User: A phenylalanine on a beta strand sits amid the binding site of this target, a KTSC domain-containing protein from Alphaproteobacteria. How does the binder approach it?

Target sequence: MPSSVIADYTYDDESETLFVRFRPSGRLYAYLEVLLETVAALDAATSKGRYFNARIRDAFAFVAIEPSDPISRP

Starting nanobody: QVQLQESGGGLVQAGGSLRVSCAASGRTFDVLGMAWFRQAPGKEREFLAAMNLLGRTEYGDSVRGRFTISRDYAKNSVDLQLDGLRPEDTAVYYCAARRSILLSPRPEDYDYWGQGTQVTVSS

The predicted pose of the binder on its target:
Amino acid sequence: MPSSVIADYTYDDESETLFVRFRPSGRLYAYLEVLLETVAALDAATSKGRYFNARIRDAFAFVAIEPSDPISRP
Amino acid sequence: QVQLQESGGGLVQAGGSLRVSCAASGRTFDVLGMAWFRQAPGKEREFLAAMNLLGRTEYGDSVRGRFTISRDYAKNSVDLQLDGLRPEDTAVYYCAARRSILLSPRPEDYDYWGQGTQVTVSS
Repeated sequence: MPSSVIADYTYDDESETLFVRFRPSGRLYAYLEVLLETVAALDAATSKGRYFNARIRDAFAFVAIEPSDPISRP
Repeated sequence: QVQLQESGGGLVQAGGSLRVSCAASGRTFDVLGMAWFRQAPGKEREFLAAMNLLGRTEYGDSVRGRFTISRDYAKNSVDLQLDGLRPEDTAVYYCAARRSILLSPRPEDYDYWGQGTQVTVSS
């Protein structure tokens, strides 16, 4: 795979936004208008990366969040 | 799964300043928004300020212009700078967190709470 491997993700059902952090870059992206059924499928997937690349990456609008930012860094 | 720890409370003279900090641990990637509240004896919990993952902030009307919420990247904490302190600011200050980027002034919308830090402003 290229350098974009899912390190972690979390879903905000109130805003319907899926937050994904990638490694090795550590970059954080917000995928917009992602429905709960898509998140449930991602949760159930054997390979999160393959599912994301097939069903999410190019299917939803997204915003990149600055690497030095958010409140909830690991 | 998320633990919050406040620090920085104490005793300060009226007109003084104080900085309270909130650090999260555990499953911190789930913390999409953080807020500060306070509660004085005999009063309801009062909303002070909130900040989300995207950097958007909101302030309660009673503290706008005096209190500033910010992120300390070195400590990986969300801080509240308390300026122009008055005796009526005396309270326990609470950090809270939620799993949504939507800012909220309502305590019931927050999933995680710290134990609070006492701020006492003498006249």

Expert: That is target F19, and the nanobody reaches it with all three CDR loops. Nearby lie the target's hydrophobic L28 and I65 and its polar D8, T10, D12 and E14. Numbering runs sequentially along each chain, with no antibody scheme. All structures and outcomes here are computed predictions, and real binding may differ.

User: The template is the best design so far, and edits are always to the binder. Does L53->I in CDR2 hold the target more firmly?

Expert: Yes, more firmly by prediction, so it enters the template. L53 lies against target F19, L28, I65 and P70, whereas I53 meets F19 and I71. Binder Y73 and R99 also gain hydrogen bonds to the target backbone at S68 and Y11. Isoleucine stays hydrophobic but branches earlier, which may seat the loop better.

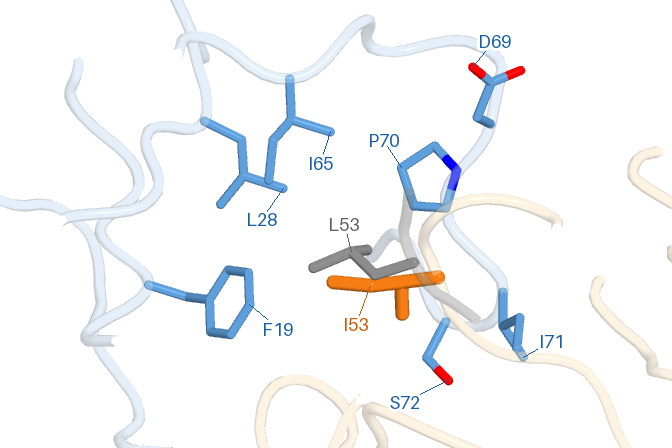
L53->I near target F19, L28, I65 and I71, with the old side chain gray, the new one orange and target residues blue. Only one of the repeated predictions is pictured each time, with dashes for its possible hydrogen bonds; the discussion ignores those that don't recur across predictions.

User: With I101->N in CDR3, is the complex more or less stable?

Expert: Much less stable, as modelled. I101 rests on target F19 while its backbone hydrogen-bonds to target D12. The variant has no reliable placement, but a polar amide is probably a poor cover for an aromatic ring.

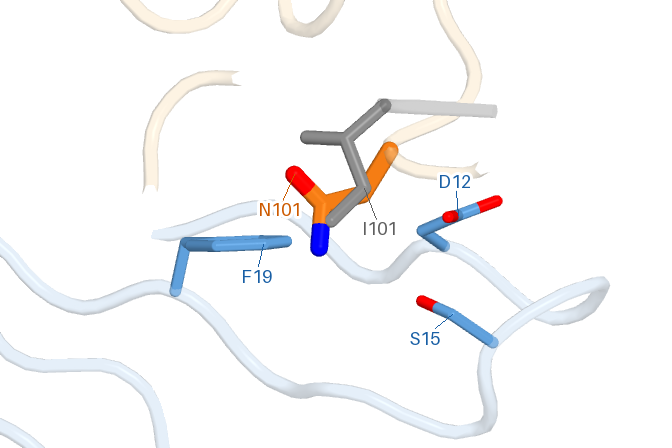
I101->N beside target D12, S15 and F19.

User: G33->Y, M51->Q and I53->S: keep or toss?

Expert: Toss; predicted binding worsens sharply. Binder G33 and M51 make no lasting target contact, while I53 touches target F19 and I71. Serine gives up that hydrophobic bulk, but with three edits and no dependable pose, the cause stays open.

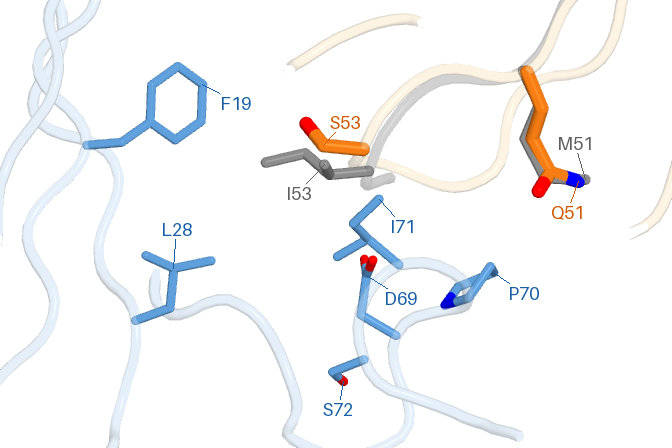
I53->S and M51->Q near target F19, L28 and I71.

User: How would you categorise D30->M, M51->Y and I101->K?

Expert: Strongly affinity-reducing, in the prediction. Methionine cannot replace the hydrogen bond from binder D30 in CDR1 to target T10, and lysine brings charge toward target F19. Either could hurt, as could the ring at binder position 51; no convincing complex emerges.

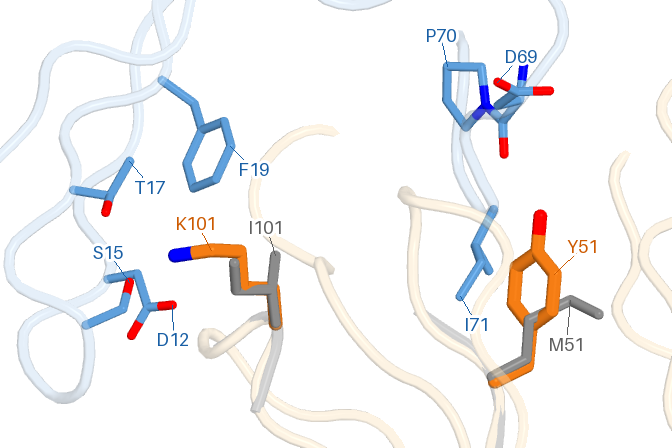
I101->K and M51->Y overlaid on the template's pose, near target D12, F19 and I71.

User: Does S104->T in CDR3 tighten the hold?

Expert: No, the expected hold is weaker. Neither residue steadily touches the target. Binder I53 gains target I65, but binder D30 and L32 lose target T10, and binder R27 loses its hydrogen bond to the target's Y9 backbone. The contacts don't explain how one added methyl reaches that far.

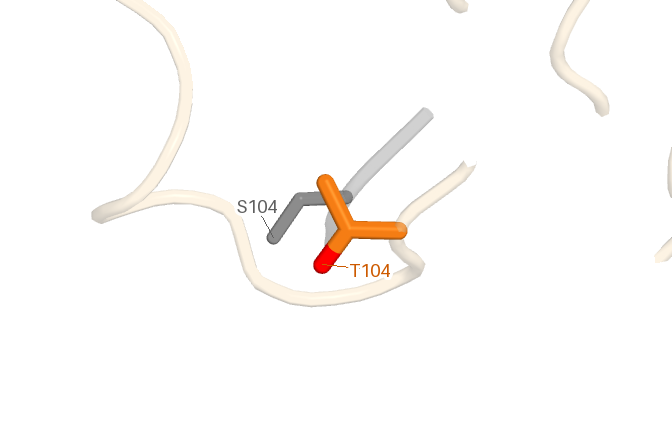
S104->T, with no target residue close enough to draw.

User: Would G33->W, G55->Y and R99->K make the complex more or less stable?

Expert: Less stable, by prediction. Binder W33 finds no steady partner. In CDR2, G55 only grazes target D69, while Y55 leans on target I65. K99 in CDR3 lacks the arginine's hydrogen bond to the target's Y11 backbone. Elsewhere, binder S100 gains a bond to target E14 and I53 trades target I71 for L28, but L32 loses target T10 and Y73 its bond to target S68. The gains apparently don't cover the losses.

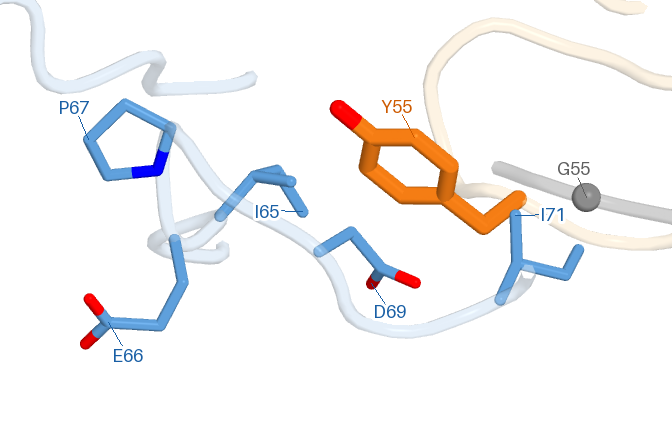
G55->Y near target I65, P67 and D69.

User: Keep or toss I53->W?

Expert: Toss; computed binding is far worse. Isoleucine fits against target F19 and I71, while tryptophan leaves the binder without a credible pose. It is still hydrophobic, so its bulk is the likely problem.

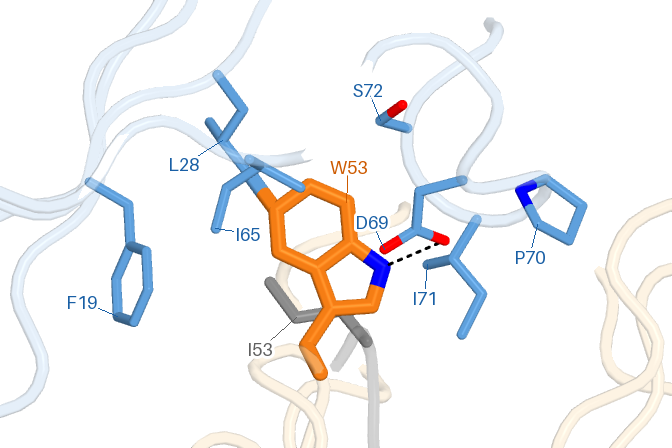
I53->W among target F19, L28, I65 and I71.

User: Which category fits R27->Y, M34->D and I101->Y?

Expert: Affinity-reducing, and heavily so, as modelled. Tyrosine cannot form the salt bridge from binder R27 in CDR1 to target D8. M34 has no steady target contact in the template, but this position usually faces a nanobody's core, where aspartate is costly. Y101 could crowd target F19. With the binder's placement uncertain, these remain guesses.

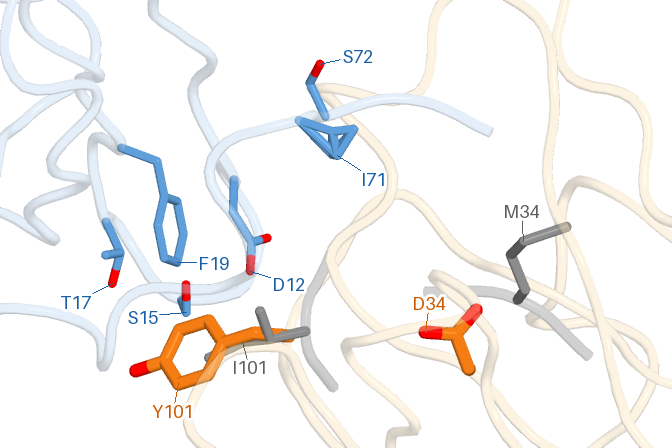
I101->Y and M34->D near target D12, F19 and I71.

User: Is the target bound more firmly with D30->Y, M51->K and N52->V?

Expert: No, far less firmly by prediction, and no trustworthy pose appears. Of the original residues, only D30 has a steady partner, target T10. Replacing it is one suspect, though the other edits could distort CDR2.

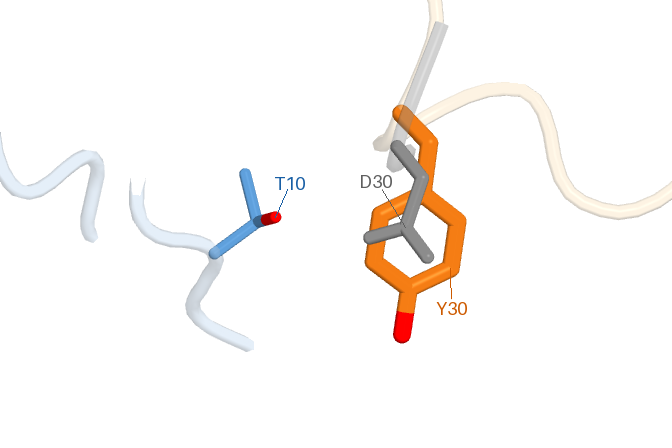
D30->Y beside target T10.

User: Is the complex more or less stable with N52->R, I53->W and I101->N?

Expert: Much less stable, as computed, with no settled binding position. Binder I53 and I101 both cover target F19, and each of their edits is damaging alone. This trial therefore says little about arginine replacing N52, which has no regular target contact.

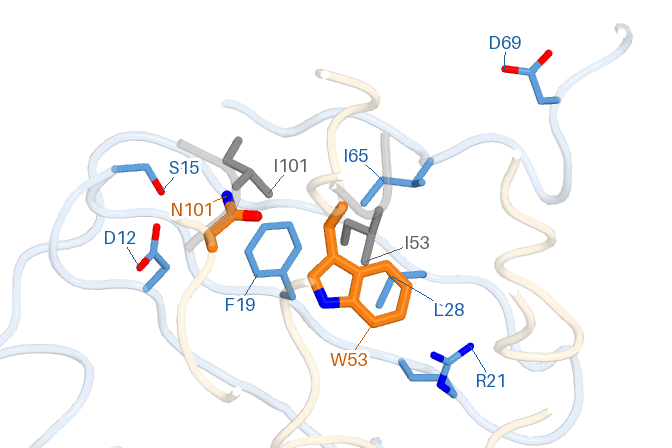
I53->W and I101->N around target D12, F19 and L28.

User: L32->N, L54->F and L102->F: keep or toss?

Expert: Toss; expected binding drops steeply. L32 in CDR1 sits on target T10, D12 and F19, L54 in CDR2 on target I65, and L102 in CDR3 on target E14 and S15. One leucine turns polar and two grow into rings. The variant docks too uncertainly to separate their effects.

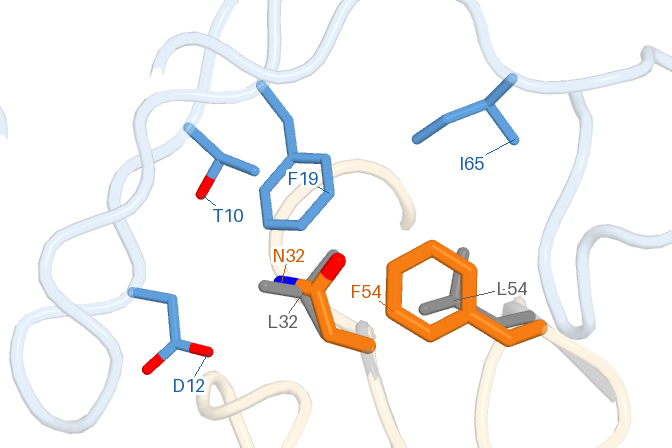
L32->N and L54->F overlaid on the template's pose, near target T10, F19 and I65.

User: How do you categorise D30->Q alone?

Expert: Strongly affinity-reducing, by prediction. Aspartate hydrogen-bonds to target T10, whereas glutamine only brushes it. Binder R27 also loses its links to target D8 and Y9, and binder Y73 its bond to target S68. The short carboxylate may hold CDR1 against the strand in a way a longer, neutral amide cannot.

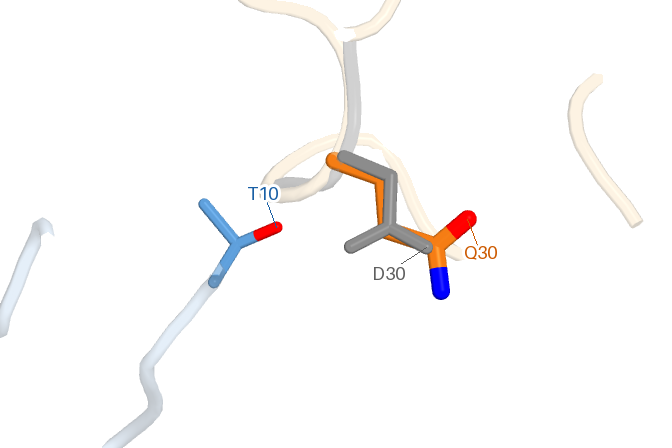
D30->Q beside target T10.

User: Do F29->L, G33->S and S104->T bind the target more firmly?

Expert: Yes, predicted binding is firmer, and all three join the template. In CDR1, F29 spreads over target D8, Y9, T10, F19, R21 and L28; leucine keeps these except F19 and R21. Binder S33 and T104 make no steady target contact. Binder I53 moves from target I71 to I65, and the hydrogen bonds from binder Y73 and R99 disappear. These contacts don't explain the gain, and no single edit can be credited, especially as S104->T alone is unfavorable.

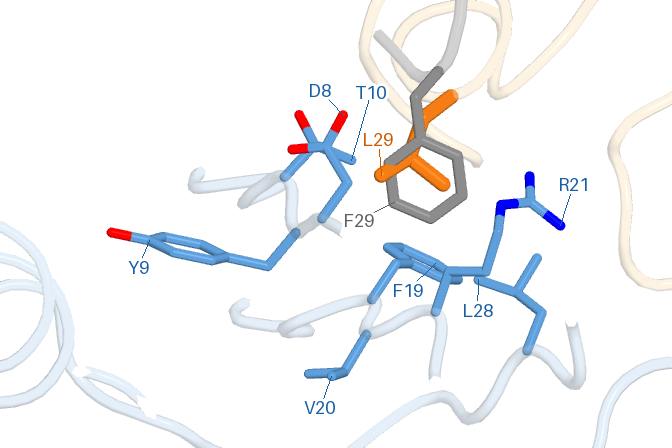
F29->L near target D8, Y9, T10, F19, R21 and L28.

User: On this template, does D30->Q make the complex more or less stable?

Expert: Far less stable, as modelled. The hydrogen bond to target T10 vanishes and the binder shifts. Binder M34 and I53 now meet target I71, and framework R71 meets target D69, apparently without compensating. The same penalty in two backgrounds supports D30 as an anchor.

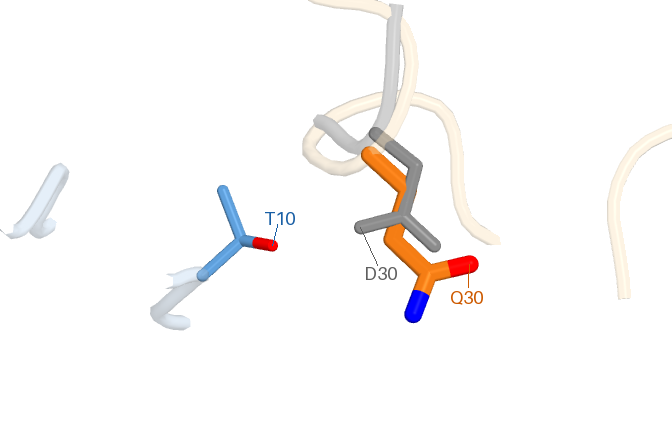
D30->Q near target T10.

User: Keep or toss D30->E, L54->A and R98->I?

Expert: Toss; predicted binding is much worse, with no clear pose. Glutamate keeps the charge but may overreach target T10. Alanine shortens the side chain touching target I65, and isoleucine cannot make the salt bridge from R98 in CDR3 to target E14. Their shares are unknown.

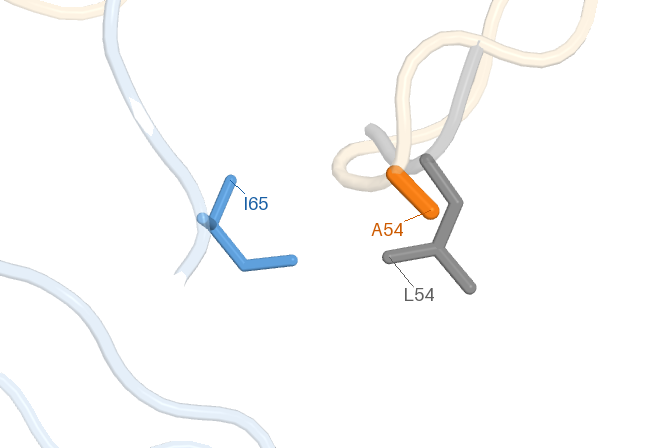
L54->A beside target I65.

User: What category do L29->V, L32->G and L102->P fall into?

Expert: Severely affinity-reducing, as computed. Valine offers less reach toward target Y9 and L28, glycine removes a side chain covering target T10, D12 and F19, and proline constrains CDR3 beside target E14 and S15. Lost packing is plausible, but no reliable complex confirms it.

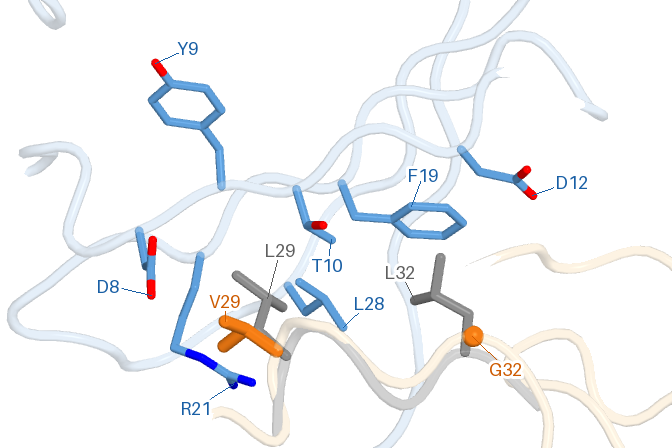
L29->V and L32->G overlaid on the template's pose, near target Y9, T10, F19 and L28.

User: Which design is best overall, and what does this target want?

Expert: The best carries F29->L, G33->S, L53->I and S104->T. Its predicted binding is far better than the start's, with moderate confidence in the interface.

Final sequence: QVQLQESGGGLVQAGGSLRVSCAASGRTLDVLSMAWFRQAPGKEREFLAAMNILGRTEYGDSVRGRFTISRDYAKNSVDLQLDGLRPEDTAVYYCAARRSILLTPRPEDYDYWGQGTQVTVSS

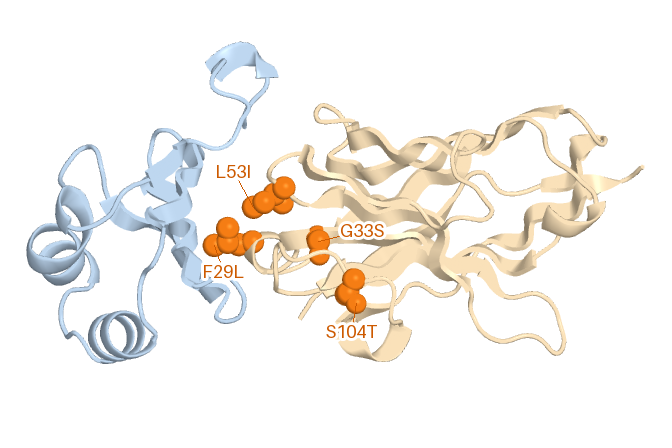
The final complex, with the target pale blue, the binder pale orange and side chains that differ from the start as orange spheres.

The predictions favor medium-sized aliphatic side chains around target F19, supplied by binder L32, I53 and I101. Binder L29 covers target Y9 and L28, L54 meets target I65, and L102 rests by target E14 and S15.

Around that packing, they favor aspartate at binder position 30 for target T10. The best design also keeps arginines at 27 and 98 for target D8 and E14, and hydrogen bonds from S100 and the I101 backbone to target D12.

The clearest things to avoid are glutamine at binder position 30, tryptophan at 53 and asparagine at 101. Shrinking the leucines or removing the salt bridges also looks risky, though that evidence comes only from combined edits.